# Shaping a minibinder for an Asp23/Gls24 family protein

Our target is the Asp23/Gls24 family envelope stress response protein from an Erysipelotrichaceae bacterium.

Target sequence: MIKLSDNENGIIVLKKDVFTSIAYISALEEKGILLDKGTFKKHVTCKIQEGKVSVAIDLKIRYGQNVQKTCTNVQNRVYKSIHDMTDIKCEVVDVNVIGFNFSAQ

Starting binder: SELQKFVDEFNKAKDAKEQKKVIKKYAKEAKKLFKKAKKKGDKEAMLNALILLSAVAEAGGKPPGILLTMKNGDYTINEKAFEALLNQ

The two are predicted to dock like this:
Amino acid sequence: MIKLSDNENGIIVLKKDVFTSIAYISALEEKGILLDKGTFKKHVTCKIQEGKVSVAIDLKIRYGQNVQKTCTNVQNRVYKSIHDMTDIKCEVVDVNVIGFNFSAQ
Amino acid sequence: SELQKFVDEFNKAKDAKEQKKVIKKYAKEAKKLFKKAKKKGDKEAMLNALILLSAVAEAGGKPPGILLTMKNGDYTINEKAFEALLNQ
């Protein structure tokens, strides 16, 4: 968990599930990828260490997409979304490609 | 492309026996292409061979694990996962 504030107004704490949910939702906006329909906890993981947030995302890339550009776009979307919604700058966002999708169907 | 050839031959196969032959043929081709690309240090060719092998593995019902990881602006191909796919 991440402590956002600890002052006269109280304590605000963010749990890992906040970061993984934001990462999952923002990664889904990249049209060149597929995330499995299973639980997102298996495909999006978060590590919080010494107040630093790191995220890893396992995904498939649609055939024909540029791998470098598509993965970079996912990274940037996740970085931006977490920062915009929590004011936390992630230390790391890693993208693991676990396959390619060849079906236009 | 070699992927297009695989898809065409796989779709033309009349039964599961012929489909297995196409899978075996292109698994061998993907291995050859990857080894050749690795010797040349040709990262694009290595990626194309990995894409072909991924398609062949999916057609054979054995999806791969992590194939590559994007870190700090560039990706790294997981060669151990590639070798594991070849042994399926």

Every structure and outcome here is computed by a structure prediction model, and no binding has been measured.

## The first strand and the helical face

We begin with two swaps in the binder, L3V+M70Q, and predicted affinity rises sharply. In helix 1, the smaller V3 rests against target Y63 and F102, just as leucine does. On strand 1, Q70 keeps methionine's packing against target Q68 and C71, while adding hydrogen bonds to target T72, Q75 and the backbone of Q68. Binder D74 and Y75 also pick up contact with target Q68. The glutamine amide is a plausible source of the gain, though we cannot separate the swaps. This design becomes the incumbent, the best so far and the one we build on.

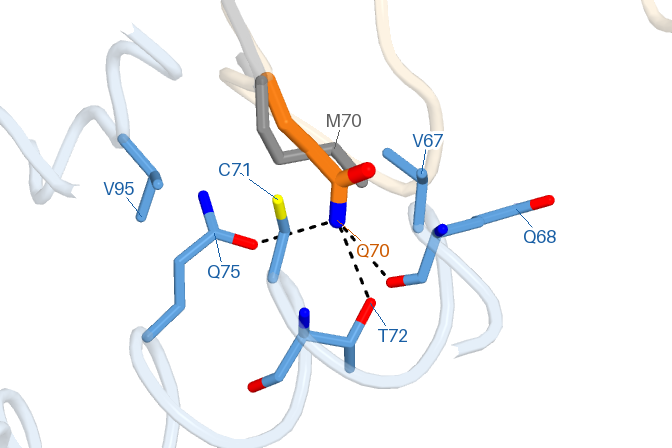
M70Q beside target Q68, C71, T72 and Q75, with the old side chain in gray, the new one in orange and target residues in blue. Dashes in these pictures mark polar contacts in a single prediction; the description keeps to bonds found in a majority of the models.

Round 2 is Q70D, which ranks far lower. The model can no longer place the binder with confidence. Aspartate is shorter than glutamine, negatively charged and without an amide to donate hydrogen bonds, so it probably cannot serve the same partners on the target helix. We keep Q70.

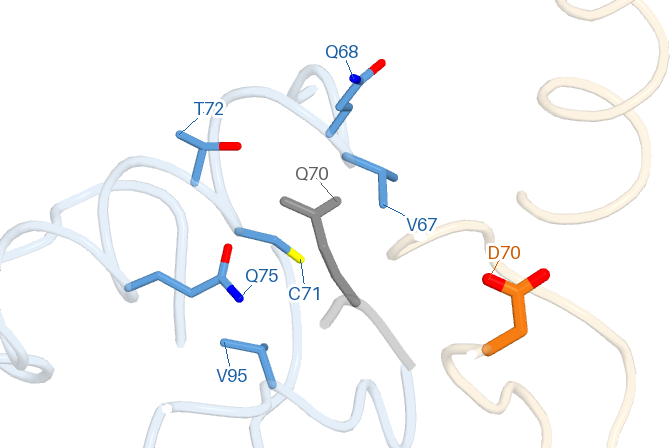
Q70D laid onto the incumbent's pose, near target Q68, C71, T72 and Q75.

Round 3 brings V3A+S54T, and this design is expected to be a weaker binder. In helix 3, threonine settles against target F100, which serine only grazes. Meanwhile, alanine at position 3 hardly reaches target Y63 and F102. Perhaps uncovering those aromatic rings costs more than the threonine offers. Neither swap is kept.

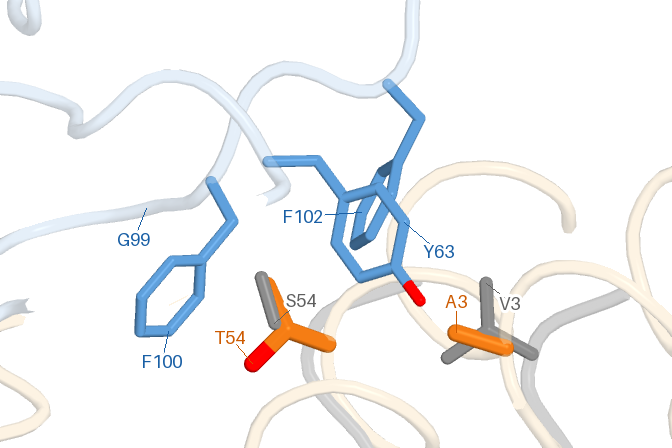
V3A+S54T with target Y63, G99, F100 and F102.

In round 4, S54T+E58Q, predicted affinity rises. Both positions lie in helix 3. T54, with its extra methyl group, meets target F100 and F102. Position 58 gives up a salt bridge to target K60, and the glutamine instead hydrogen-bonds to the backbone of target F100 and leans on F102. Binder L67 also gains contact with target G99. A closer fit to this loop may be worth more than the charge pair. Both swaps enter the incumbent.

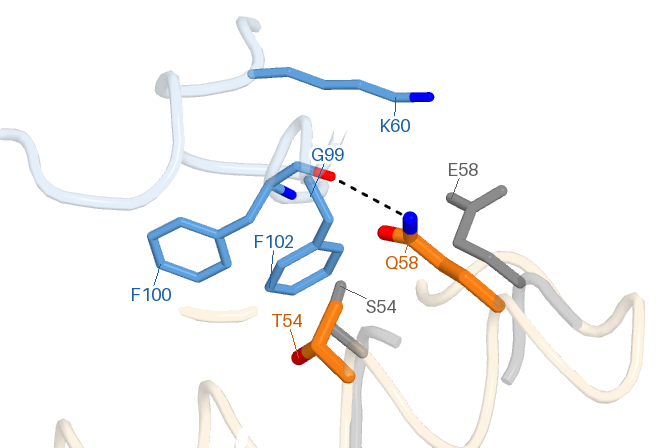
S54T+E58Q with target K60, G99, F100 and F102.

## The two strands and their connecting loop

Round 5, L67M+L68E, is expected to give a much weaker binder. In the incumbent, both leucines of strand 1 form backbone hydrogen bonds with target V97. Binder L67 covers target I98, G99 and F100, while binder L68 lies against target V67 and V97. The variant has no reliable placement. Putting a charge between valines looks costly, although the more flexible methionine may contribute. Both leucines stay.

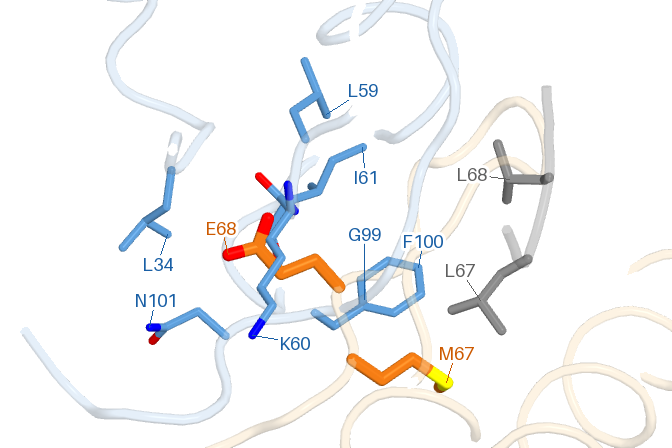
L67M+L68E superimposed on the incumbent's pose, with target K60, I61, G99 and F100.

With D74G+Y75R in round 6, predicted affinity falls steeply, and the binding arrangement becomes uncertain. Loop residue D74 only brushes target Q68, but Y75, on strand 2, sets its ring against target V67 and Q68. Arginine is probably a poor substitute beside a valine, and glycine may loosen the loop. The incumbent stands.

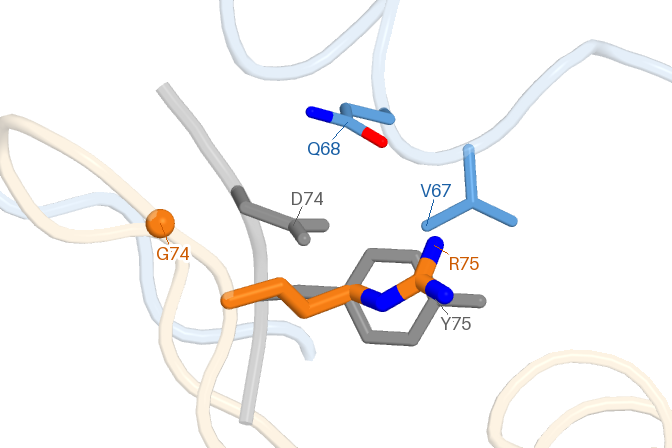
D74G+Y75R beside target V67 and Q68.

Round 7 is Q70M+Y75F, and it ranks much lower. Methionine preserves the backbone bonds and still lies against the target helix, but glutamine's side-chain hydrogen bonds are gone. F75 leaves target V67 and scarcely meets Q68, and binder K71 loses its backbone hydrogen bond to target Q75. As in round 1, the design with glutamine comes out ahead, which suggests that its polar contacts matter, though again a second swap is involved. We retain Q70 and Y75.

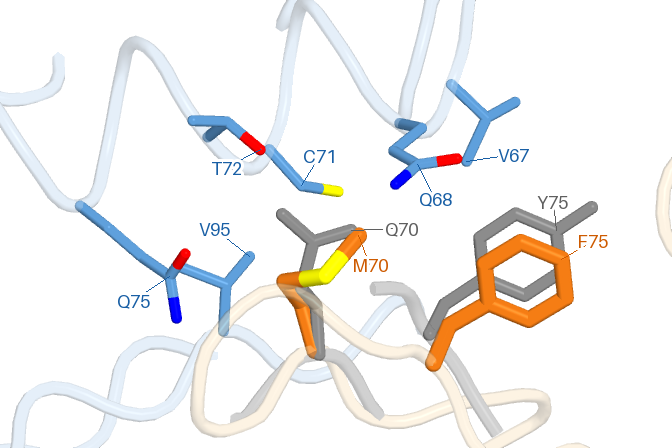
Q70M+Y75F among target V67, Q68, C71, T72 and Q75.

For round 8 we have K71A+D74L, and predicted affinity falls a long way. In the incumbent's loop, K71 forms a salt bridge with target D94, which alanine cannot do. Leucine at 74 puts a greasy side chain at the fringe of the interface, near target Q68. Either could hurt, and the model offers no dependable complex to inspect. The loop stays as it is.

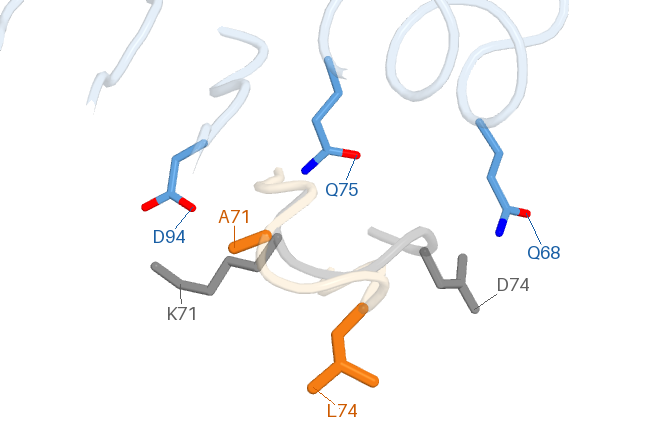
K71A+D74L with target Q68, Q75 and D94.

## The helices and the approach to strand 1

Round 9, V7M, ranks about the same as the incumbent. Neither valine nor methionine at this helix 1 position makes lasting contact with the target, so the longer side chain seems to be tolerated without adding anything. We continue with V7.

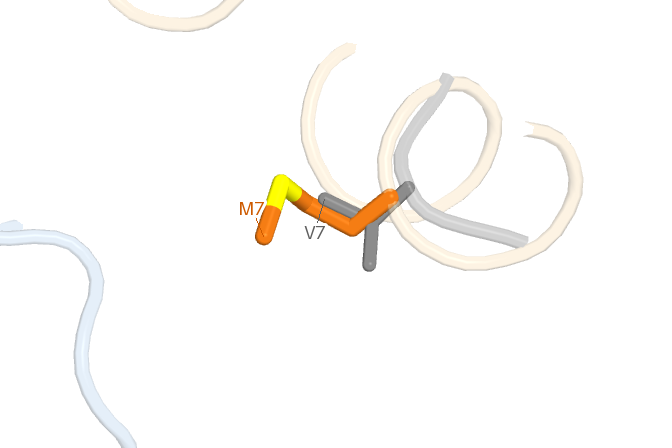
V7M, with no target residue near enough to be drawn.

In round 10, V3L+T69I is expected to make a far weaker binder. On strand 1, T69 hydrogen-bonds to target N96. Isoleucine is similarly branched but lacks the hydroxyl, and the variant finds no convincing position on the target. Leucine at 3 already fits against target Y63 and F102 in the starting design, so we might suspect T69I, but the loss of V3 could matter too. Both swaps are dropped.

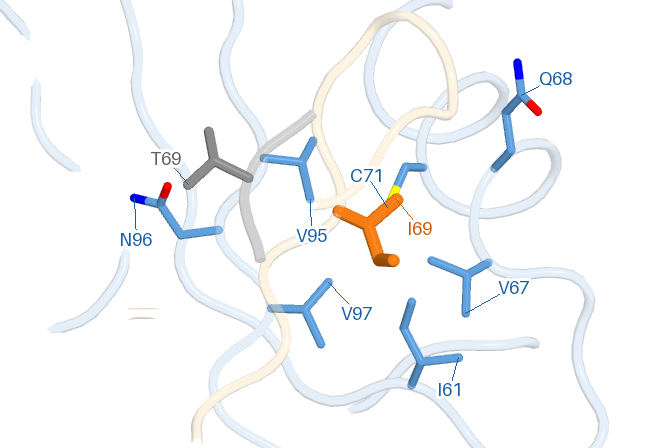
T69I overlaid on the incumbent's pose, with target V95, N96 and V97.

Round 11 tries I51L+T69I, and predicted affinity falls heavily, with the docking left uncertain. I51, in helix 3, nestles among target Y63, F100 and F102, where leucine's different branching may fit less well. Two large losses now share T69I. That strengthens the case for the hydrogen bond to target N96, without isolating it. I51 and T69 remain.

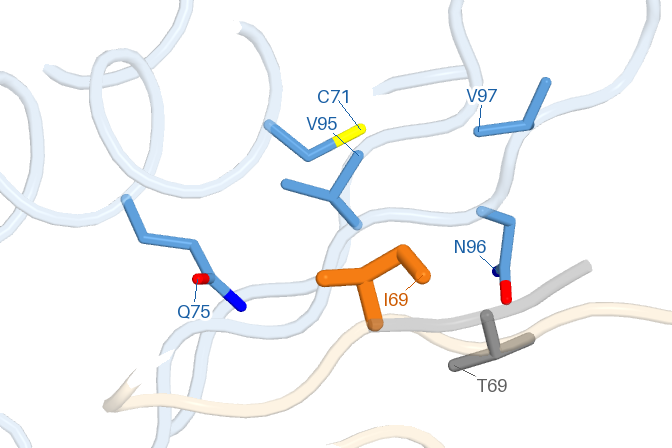
T69I with target C71, Q75, V95, N96 and V97.

Round 12 combines L47V+G65H and ranks far lower. In helix 3, L47 reaches target V67, whereas the shorter valine holds no consistent contact. In the loop before strand 1, G65 skims target V97 and I98, and histidine loses even that. The binder shifts, its S1 loses a hydrogen bond to target Y63, and its I51 parts from target Y63 and F102. The disruption thus spreads well beyond the swapped residues, and we keep neither change.

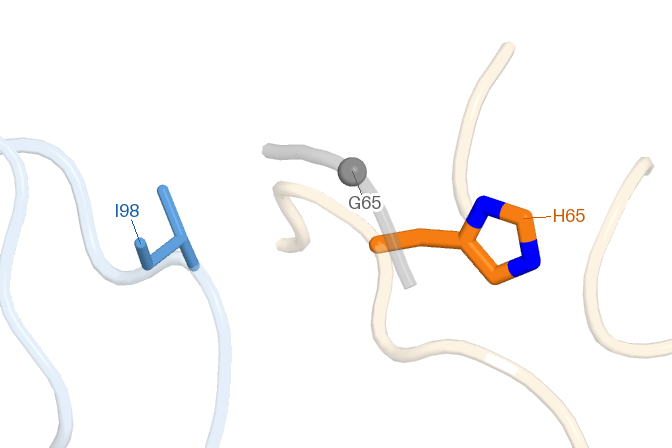
G65H next to target I98.

Round 13 is the single swap I66T, expected to yield a much weaker binder. I66 sits just ahead of strand 1, pressed against target N96, and with threonine there the model cannot settle on a complex. Notice that a polar target residue need not call for a polar neighbour. Isoleucine's larger nonpolar surface may be what steadies the entry to the strand. I66 stays.

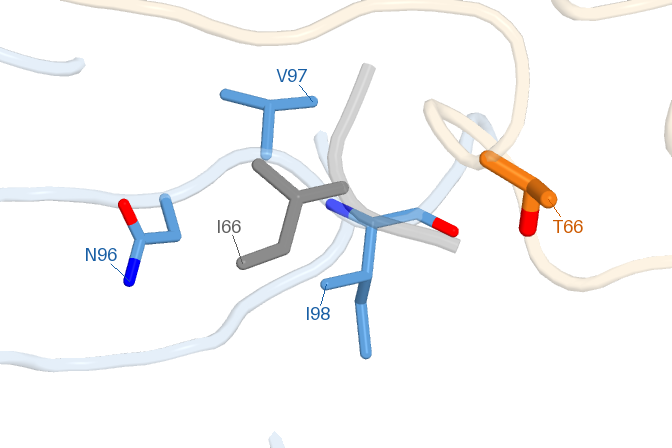
I66T placed on the incumbent's pose, beside target N96, V97 and I98.

With A81E in round 14, predicted affinity rises. Position 81 is in helix 4, and neither residue there engages the target steadily, so the contacts do not explain the gain. Glutamate might act through the binder's own fold or surface charge, but that is conjecture. E81 joins the incumbent.

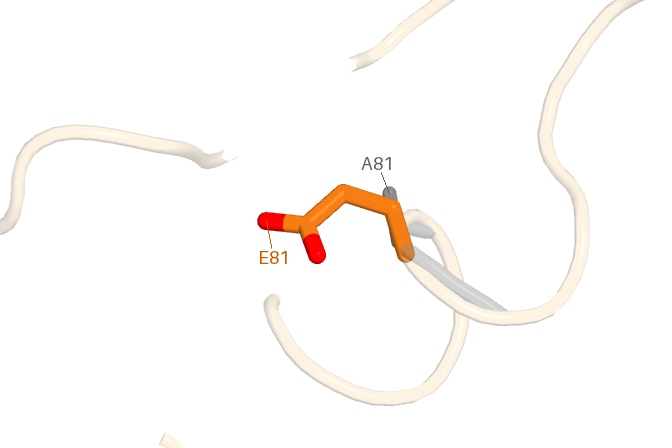
A81E, with no target residue within drawing range.

## Along the target's aromatic loop

Round 15, L47T+A55F, ranks much lower. Both swaps are in helix 3. T47 still touches target V67, and where A55 meets only target F102, phenylalanine spreads across target Y63, F100, N101 and F102. But look at what goes missing: binder I51 loses target F102, binder Q58 loses its bond to the target F100 backbone, and binder T69 loses its bond to target N96. The big ring may win its contacts by displacing others, though L47T could share the blame. The incumbent is unchanged.

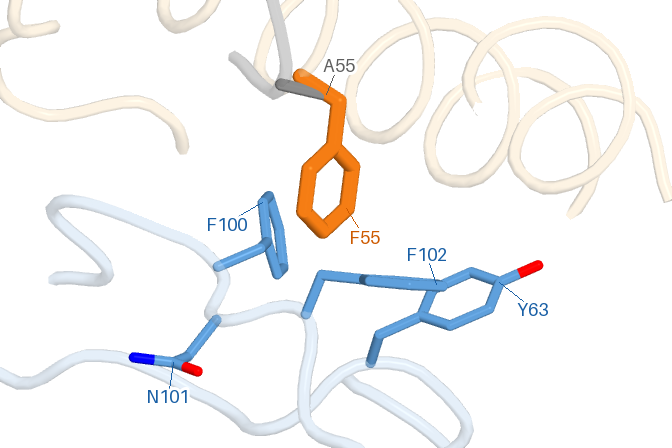
A55F with target Y63, F100, N101 and F102.

In round 16, T54I+D74N, predicted affinity falls sharply and no trustworthy complex emerges. T54 fits against target F100 and F102, and the bulkier isoleucine may crowd those rings. D74N removes a charge from the loop between the binder's strands. Every swap at 74 has accompanied a large loss, always with a partner, so the aspartate could matter despite its faint contact. We keep T54 and D74.

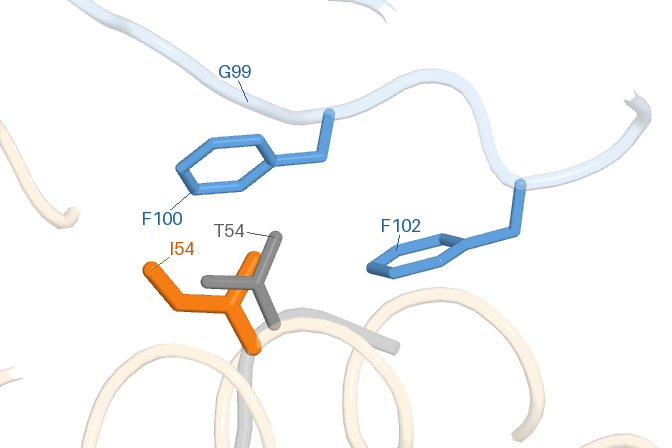
T54I beside target G99, F100 and F102.

Round 17 introduces L67P+L68K, and the result is expected to be a far weaker binder. Its position on the target is unresolved, so we reason from chemistry. Proline lacks a backbone NH and suits a paired strand poorly, threatening the pairing with target V97. Lysine brings a charge to target V67 and V97, as glutamate does in round 5. Both results fit a preference for a nonpolar residue at binder position 68, though neither proves it. The leucines remain.

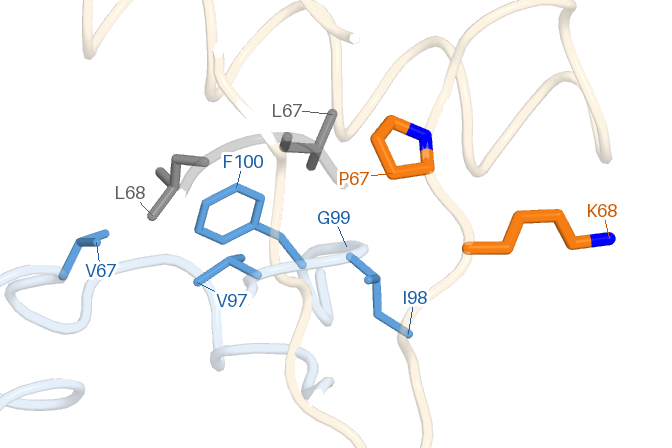
L67P+L68K mapped onto the incumbent's pose, with target V67, V97, I98, G99 and F100.

Round 18 is G65L, which ranks far lower. Leucine grazes target V97 and I98 much as glycine does, while farther away binder Y75 loses contact with target V67. The local contacts explain little. Glycine may allow a backbone shape that positions the strands, an idea that also fits the histidine variant in round 12. G65 is retained.

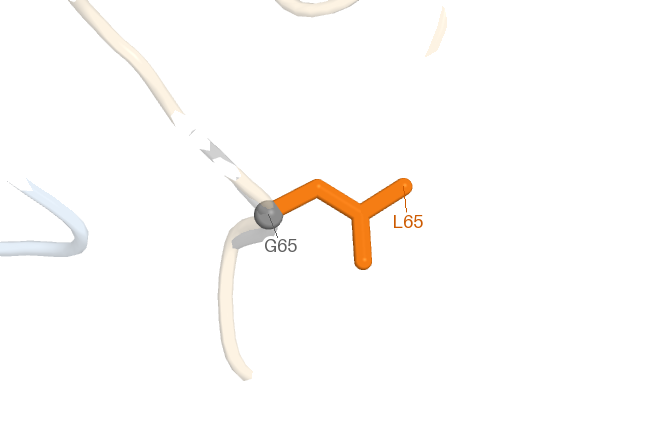
G65L, with no target residue close enough to appear.

## The whole interface

Our best design overall is the incumbent from round 14. It carries L3V+S54T+E58Q+M70Q+A81E, has a confidently predicted interface, and is expected to be a much stronger binder than the starting design.

Final binder: SEVQKFVDEFNKAKDAKEQKKVIKKYAKEAKKLFKKAKKKGDKEAMLNALILLTAVAQAGGKPPGILLTQKNGDYTINEKEFEALLNQ

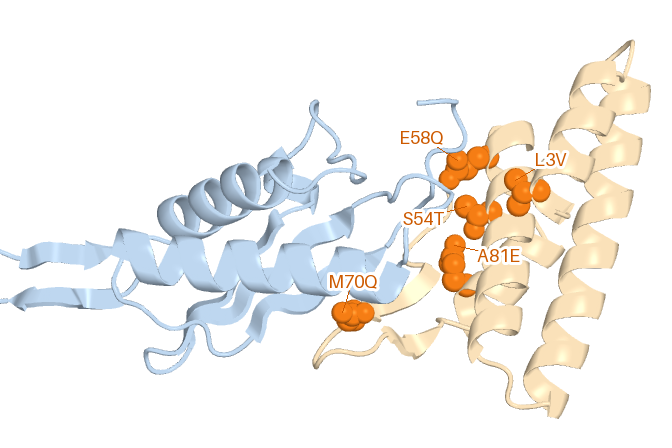
The final complex, with the target in pale blue, the binder in pale orange and side chains that differ from the start as orange spheres.

So what does this target want? The predictions favor a binder strand whose backbone pairs with target V95 and V97, with side chains matched to their surroundings. That means nonpolar I66, L67 and L68, a hydroxyl at 69 for target N96, and a glutamine at 70 that reaches target Q68, T72 and Q75. Beyond the strand, binder K71 offers a positive charge to target D94, while binder Y75 and L47 cover target V67.

Against target Y63, F100 and F102, the predictions favor modestly sized side chains on the binder's helices: V3, I51, T54 and A55, with Q58 bonding to the target backbone. They also favor E81, for reasons the contacts do not reveal.

The clearest things to avoid, each tested alone, are aspartate at binder position 70, threonine at 66 and leucine in place of G65. From paired swaps, and so less certainly, the predictions also discourage proline at 67, a charge at 68, losing the hydroxyl at 69, replacing Y75, shrinking position 3 to alanine, and adding more bulk at 54 or 55.